The target was protein acetyllysine N-acetyltransferase from Bacillota.

Target sequence: MIDNLVKEIKKAKSIVFFTGAGVSTESGIPDFRSTKGLYLSKYDGYTPEVIISHSFFYHNPDVFYRFYHDKIVHPEAKPNDFHYGITKFKDMNYDVSVVTQNIDDLHNIAGNGKVYELHGSISRNNCIKCHKFFNLDYIIAKRGKTVRCDECNSLVKPDVVLYEEQLDQVIIEQSIQAIIDADVLIVAGTSLSVYPAASFIDFYTKNCLCILNKTSTPRDSKADYVFYDSCSVVLNKIIEKLERNDE

Starting nanobody, numbered sequentially along the chain rather than by an antibody scheme: QVQLQESGGGLVQAGGSLRLSCTTSGFTYKYYISSWFRQAPGEEREFVGAILWNTGSTDYADSVKGRFTISRDNAKNTFYLQMNSLKTEDTAVYYCAKISLAAYSPKIEELYYWGQGTQVTVSS

A model of the two together, with the target as the first chain:
């Protein structure tokens, strides 16, 4: 199975990685959707689904920001072997794109090239009134407090897509087009259970859909290659076989 | 204010054909899956078929494959269900739907926008 996948990758010019929270767990960022008890546990009397919503941010910003600082922002997180593995494909002259559900910015920090952030990023934040930009360091410095603009004292909102909001139309179009054009589509670290992003992989119609996930997904039967293992371990095995065959 | 309205329903004899239309308005984005569902008396609403926004790729329930065809006219904001070789079992209220590719929700049902339905009756 893996040898046939390597043969298909050798023929390819373009590779798209579609990634979810599972690729960042080795960086110390928990996958809240796959972690038993977290989505069933309450925080200050609210479920995480309620807290990560548009209406909640505006009506309960103090609770939102306590949760955000405590559970969402991980200042110590760094790219792991999966992220750097994507960069190795770039170094091998593949046309690499990443379509990610993750907001942790780790694909960009690792230099993964074209990164389409379906749900935004913790790295970008703006005042809701004056639109002044704030980076992640500003958010971290306000730990324990509701984050407000230093110019006008209005709320600062992370460029993170919350429930009741919509994905950016430009990012939708770019992500779907990248998937349509891909020679190889590698889905990694996602159960494909969060909408609408899970539907994007259905636009891939070629013959090299690969799924790397610790557990099964609803799309496993449609994939050409499926690996139930650590995303970084499988990706590094692929890279090792590609490098040896270049001899 | 998005709206979907079905038309073209009616009474038809078994073996006959009928074409349903779904006219849409108020959709400011193009990133939707256009689909048809039906509900027979005493049954739950069931999937009939869908057409993908960009490729025009279609998918159908097994019960209608080879007999029903979905098409679209984006210039008119309309998509169609052509129903051929109709059977009495096809009698149902037919609903059109658009399924959002942009709305972010933990609940899939919140991504659906429904028409009001049109009756199709197939007589023996």
């Amino acid at each position: 199975m893996i040898d046939n996948l390597v043969k298909e990758i050798k023929k390819a010019k373009s590779i798209v990685f579609f990634t979810g929270a599972g690729v960042s767990t080795e960086s110390g960022i928990p996958d809240f959707r796959s972690t038993k008890g977290l989505y069933l546990s309450k925080y200050d009397g609210y479920t995480p689904e309620v807290i990560i919503s548009h209406s909640f941010f505006y009506h309960n910003p103090d609770v939102f920001y306590r949760f955000y600082h405590d559970k969402i922002v991980h200042p110590e997180a760094k790219p792991n072997d999966f992220h750097y593995g994507i960069t190795k494909f770039k170094d091998m002259n593949y046309d690499v794109s990443v379509v990610t559900q993750n907001i942790d910015d780790l694909h960009n920090i690792a230099g993964n090239g074209k990164v389409y952030e379906l749900h935004g990023s913790i790295s970008r934040n703006n005042c809701i009134k004056c639109h002044k930009f704030f980076n992640l360091d500003y958010i971290i410095a306000k730990r324990g407090k509701t984050v407000r603009c230093d110019e006008c004292n209005s709320l600062v909102k992370p460029d993170v897509v919350l429930y009741e909001e919509q994905l950016d139309q430009v990012i939708i179009e770019q992500s779907i087009q990248a998937i349509i054009d891909a020679d190889v589509l590698i889905v990694a670290g996602t159960s494909l259970s969060v909408y609408p992003a899970a539907s994007f992989i259905d636009f891939y119609t070629k013959n090299c859909l690969c799924i790397l996930n610790k557990t099964s997904t609803p799309r496993d039967s449609k994939a050409d290659y499926v690996f139930y293992d650590s995303c970084s371990v499988v990706l590094n095995k692929i890279i090792e076989k590609l490098e040896r065959n270049d001899e | 204010q998005v709206q979907l309205q079905e038309s073209g329903g009616g009474l038809v004899q078994a073996g006959g054909s009928l074409r349903l239309s779904c006219t849409t308005s108020g959709f400011t984005y193009k990133y939707y899956i256009s689909s048809w569902f039906r509900q027979a008396p005493g049954e739950e609403r069931e999937f009939v078929g869908a057409i993908l926004w960009n490729t025009g790729s279609t998918d159908y329930a097994d019960s209608v494959k080879g007999r029903f065809t979905i098409s679209r006219d984006n210039a008119k904001n309309t998509f169609y269900l052509q129903m051929n070789s109709l059977k009495t079992e096809d009698t149902a209220v037919y609903y059109c739907a658009k399924i959002s590719l942009a709305a972010y929700s933990p609940k899939i049902e919140e991504l659906y926008y429904w028409g009001q339905g049109t009756q199709v009756t197939v007589s023996s």

Every structure and binding outcome here was predicted, and none was measured.

## Trial 1: positions 104 and 105

With Y to W at position 104 and S to Y at position 105, both in CDR3, the nanobody was predicted to perform worse than the incumbent, then the starting design. Binder Y104 had nestled among target H119, V161, L162, Y163 and L167, hydrogen bonding to R33 and pairing its backbone with E164 and E165. Binder S105 had only grazed the target. The variant could not be placed reliably, so crowding by the larger rings remained a conjecture.

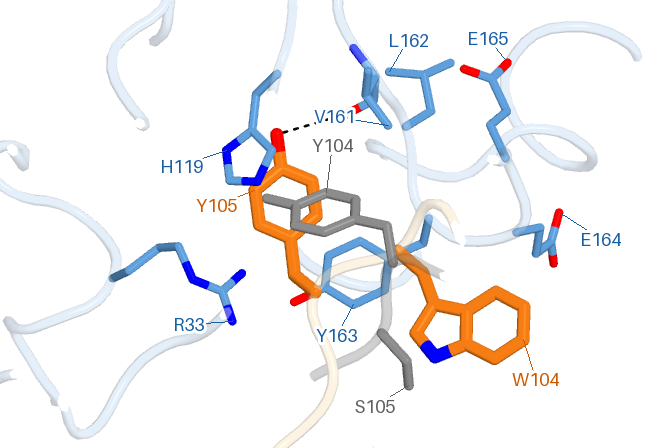
Y to W at position 104 and S to Y at position 105, with old side chains gray, new ones orange, and target residues including R33, H119 and Y163 blue. Throughout, dashed lines are the polar contacts of just the one model drawn; the text follows the consensus of the predictions, so the two can differ.

## Trial 2: positions 100 and 104

For S to Q at position 100 and Y to V at position 104, binding was expected to fall. S100, also in CDR3, had merely brushed target P196. No dependable complex emerged, but valine was plausibly too short to fill the tyrosine's site among the target loops.

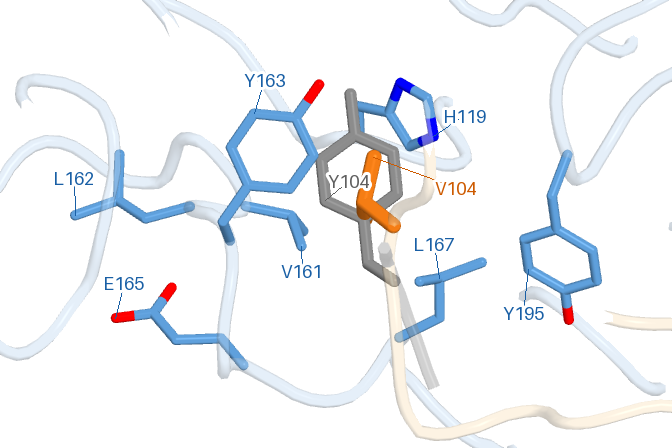
Y to V at position 104, with target H119, Y163 and L167.

## Trial 3: positions 53 and 103

The binder carrying W to Y at position 53 and A to W at position 103 underperformed the incumbent in predicted binding. W53 in CDR2 had rested on the hydrophobic target residues I176 and F203, while A103 in CDR3 lightly touched target E165, Q166, Y195 and P196. The variant's placement was uncertain, leaving both lost packing and added bulk as possible causes.

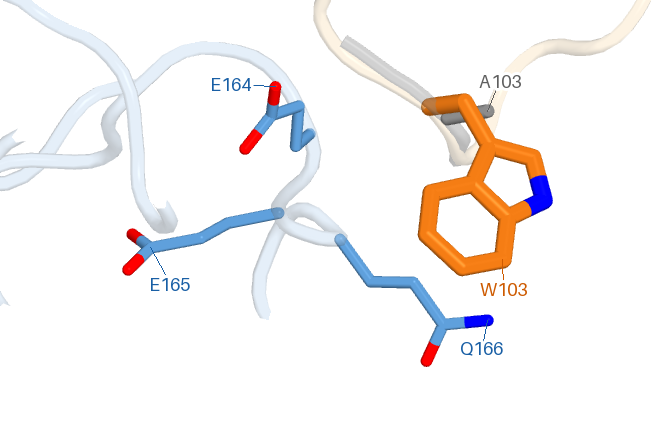
A to W at position 103, with target E164, E165 and Q166.

## Trial 4: positions 31 and 111

The variant with Y to V at position 31 and L to N at position 111 fared worse than the incumbent in the prediction. Y31 in CDR1 had lain along the target helix at Q169, I172 and E173, hydrogen bonding to the last. L111 in CDR3 had leaned on target Y195. A short valine and a polar asparagine might each have weakened this packing, although no trustworthy arrangement was found.

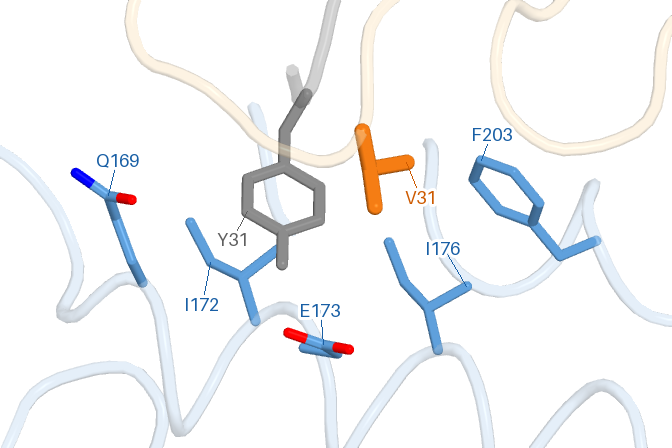
Y to V at position 31, overlaid on the incumbent's pose, with target Q169, I172 and E173.

## Trial 5: positions 102 and 104

With A to N at position 102 and Y to I at position 104, modelled binding fell. A102 in CDR3 had formed a main-chain hydrogen bond with target L167. Asparagine could in principle keep that bond, whereas branched isoleucine could not reproduce a flat aromatic face. The new contacts were unresolved, and neither edit could be singled out.

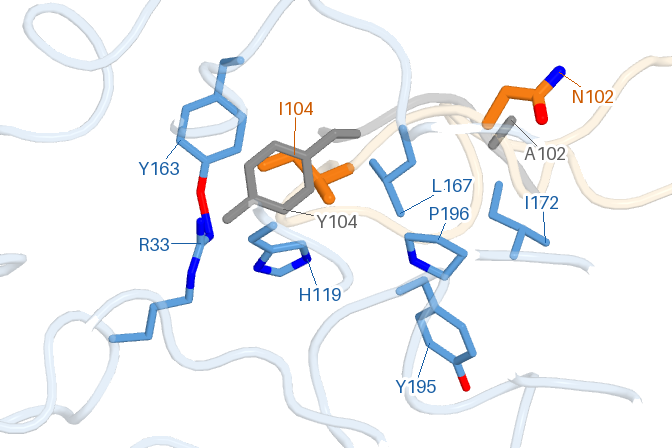
A to N at position 102 and Y to I at position 104, with target H119, Y163 and L167.

## Trial 6: positions 103 and 106

Carrying A to W at position 103 and P to L at position 106, the binder was predicted to underperform the incumbent. P106 had sat against target E49 and Y163, and its ring may also have stiffened CDR3. As in trial 3, a design with W103 had no well-defined position on the target, suggesting, without proving, that bulk there was unwelcome.

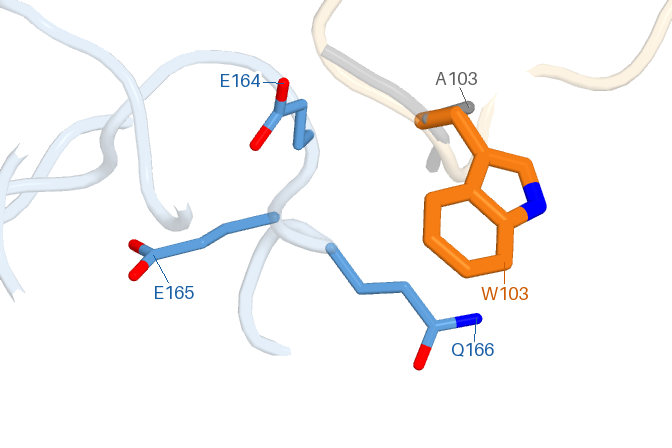
A to W at position 103, beside target E164, E165 and Q166.

## Trial 7: positions 29 and 52

The variant with Y to F at position 29 and L to N at position 52 was predicted to perform far better than the incumbent, and both edits were carried forward. Y29 in CDR1 had hydrogen bonded to target Q166 and lain against Q166 and Q169. Lacking the hydroxyl, F29 kept Q169 and reached target I172, a suitable partner for a nonpolar ring. In CDR2, position 52 exchanged a glancing contact with target D202 for equally light ones with S199 and F203.

The neighbours shifted too. Binder Y31 gave up target Q169, I172 and its hydrogen bond to E173 for packing against I176 and F203, and binder T55 also met F203. The gain may have come from this wider resettling onto hydrophobic surface, which could not be credited to either edit alone.

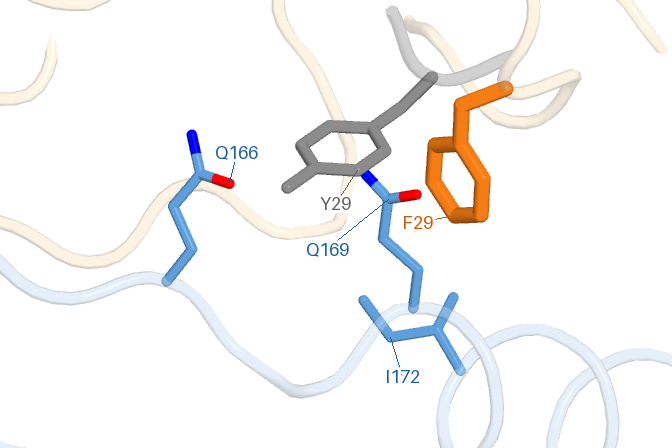
Y to F at position 29, with target Q166, Q169 and I172.

## Trial 8: positions 29 and 33

For F to L at position 29 and I to F at position 33, both in CDR1, binding was expected to fall below that of the new incumbent. L29 retained target Q169 but lost I172, while position 33 moved from target Y195 to D202 and F203. Binder I99 and S100 also lost hold of Y195, and binder T55 left F203. These losses apparently outweighed new contacts made by binder Y31 and L101.

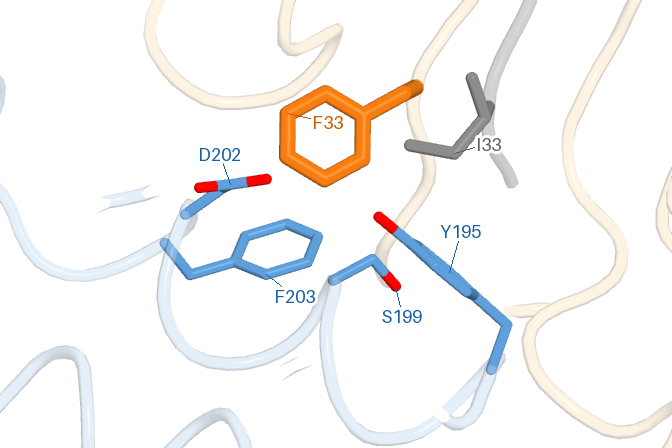
I to F at position 33, with target Y195, D202 and F203.

## Trial 9: positions 104 and 106

The binder bearing Y to R at position 104 and P to V at position 106 fell far short of the incumbent in predicted binding. Both original residues had pressed against target Y163, and the variant yielded no reliable complex. A positive charge in the aromatic ring's site and a less constrained loop were both plausible liabilities.

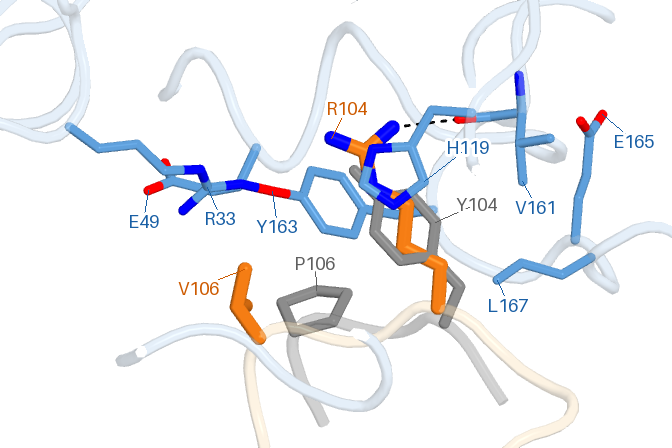
Y to R at position 104 and P to V at position 106, with target R33, E49 and Y163.

## Trial 10: positions 101 and 104

With L to H at position 101 and Y to A at position 104, the computed performance was far worse than the incumbent's. L101 in CDR3 had fitted against target Y195, P196 and F203. Histidine brought polarity to that hydrophobic contact, and alanine removed the ring at 104 altogether. Lost packing was a likely explanation, though the variant's contacts could not be established.

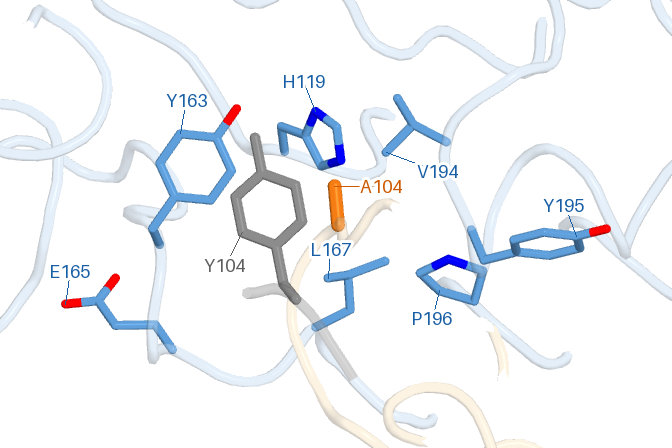
Y to A at position 104, with target H119, Y163 and L167.

## Trial 11: positions 32 and 102

For Y to S at position 32 and A to S at position 102, binding was predicted to rise, and the variant became the incumbent. Y32 in CDR1 had made no lasting target contact, and S32 only skimmed target F203. S102 kept the backbone hydrogen bond to target L167 but lost the alanine's packing there.

These local contacts did not explain the gain, which may have been indirect. Binder Y31 acquired a hydrogen bond to target Q177 and contact with I180, and binder I33 reached target F203. In exchange, binder F29, T55 and S100 lost contacts with target Q169, F203 and Y195, respectively.

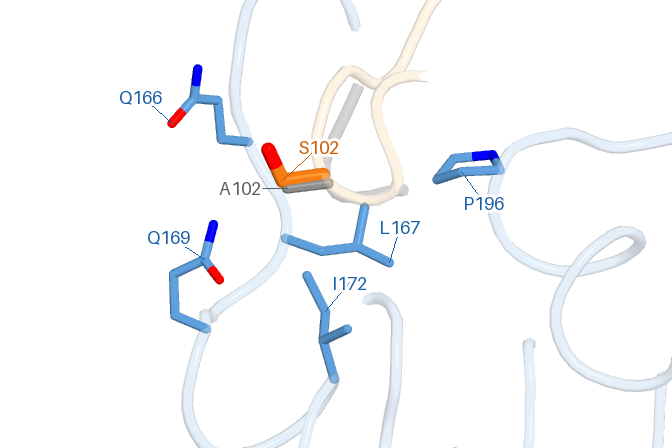
A to S at position 102, with target Q166, L167 and P196.

## Trial 12: positions 31 and 52

Carrying Y to T at position 31 and N to I at position 52, the binder was predicted to underperform the incumbent by a wide margin. Y31 had spanned target E173, I176, I180 and F203 while hydrogen bonding to Q177; threonine scarcely reached F203. N52 had by now formed a hydrogen bond to the backbone of target D202. Isoleucine lay against D202 and F203, but its side chain could not make that bond. Either loss could have mattered.

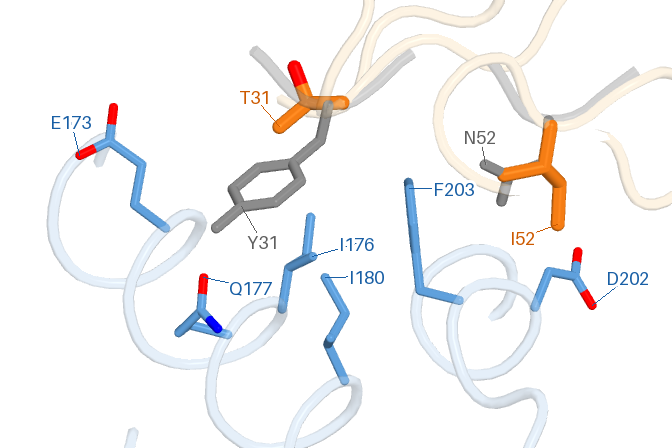
Y to T at position 31 and N to I at position 52, with target I176, Q177, D202 and F203.

## Trial 13: positions 30 and 104

The variant with K to F at position 30 and Y to W at position 104 performed far worse than the incumbent in the prediction. K30 in CDR1 had been in faint contact with target E173 and Q177, perhaps complementing the glutamate's charge. As in trial 1, no convincing binding mode was found with W104, consistent with a poor fit for the larger ring.

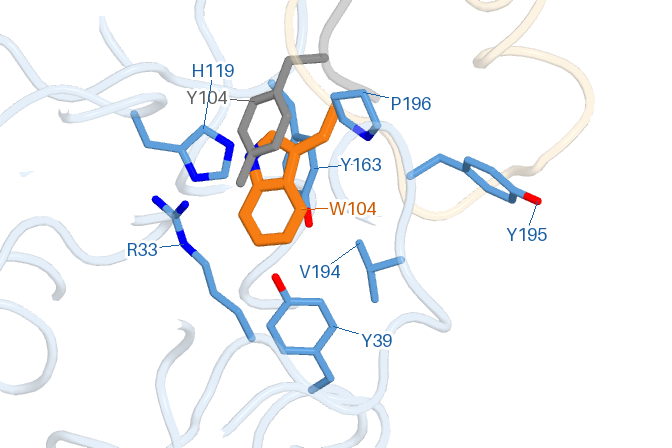
Y to W at position 104, with target R33, H119 and Y163.

## Trial 14: positions 104 and 108

With Y to R at position 104 and I to Y at position 108, binding was expected to weaken. Position 108 in CDR3 made no persistent target contact before or after, which pointed toward the arginine. R104 preserved the backbone bonds to target E164 and E165 and much of the packing, but lost target L162 and placed its positive charge near target R33. Repulsion probably contributed.

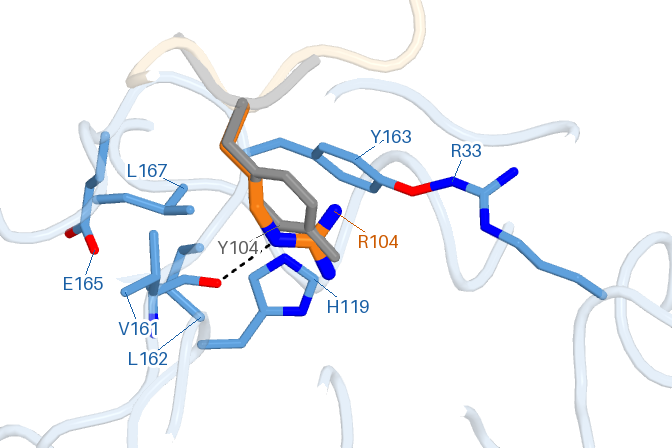
Y to R at position 104, with target R33, L162 and Y163.

## Trial 15: positions 104 and 106

The binder carrying Y to K at position 104 and P to V at position 106 trailed far behind the incumbent in modelled binding. K104 gained contact with target V194 and a hydrogen bond to the V161 backbone, but lost L162, L167 and the backbone pairing with E164. V106 kept target Y163 and lost E49. Binder N52 and N54 also lost their grip on the target around D202 and F203, suggesting that the disturbance spread to CDR2.

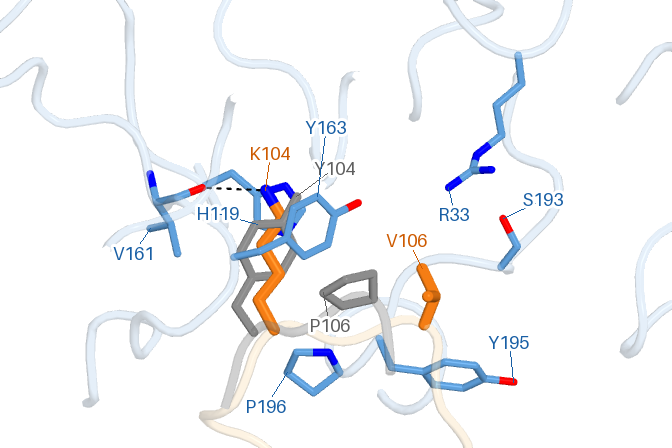
Y to K at position 104 and P to V at position 106, with target H119, V161 and Y163.

## The resulting design and the target's preferences

The best design was that of trial 11, predicted to bind far better than the start and with a confidently modelled interface. It carried Y to F at position 29, Y to S at position 32, L to N at position 52 and A to S at position 102.

Final sequence: QVQLQESGGGLVQAGGSLRLSCTTSGFTFKYSISSWFRQAPGEEREFVGAINWNTGSTDYADSVKGRFTISRDNAKNTFYLQMNSLKTEDTAVYYCAKISLSAYSPKIEELYYWGQGTQVTVSS

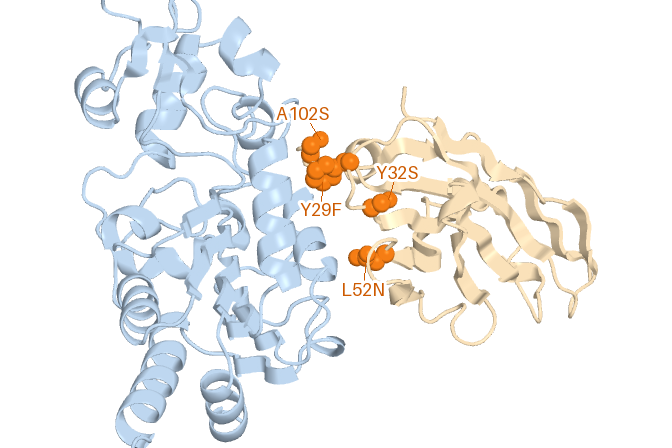
The final complex, with the target pale blue, the binder pale orange and side chains differing from the start as orange spheres.

In CDR3, the predictions favored tyrosine at 104, lodged among the target loops, with backbone hydrogen bonds from it and from a small residue at 102. Beside these, they favored proline at 106 against target E49 and Y163, and aliphatic side chains at 101 for target F200 and F203 and at 99 and 111 for target Y195.

On the target helices, they favored a nonpolar ring at binder position 29, a tyrosine at 31 able both to pack and to hydrogen bond, and an asparagine at 52 for the target D202 backbone, alongside a small serine at 32. Binder I33 and N54 helped cover target F203, and binder D59, never edited, formed a salt bridge with target K222.

The predictions disfavored smaller, larger or positively charged replacements at 104, short side chains at 31, tryptophan at 103 and loss of the proline at 106. Because all edits came in pairs, each single-position preference remained an inference.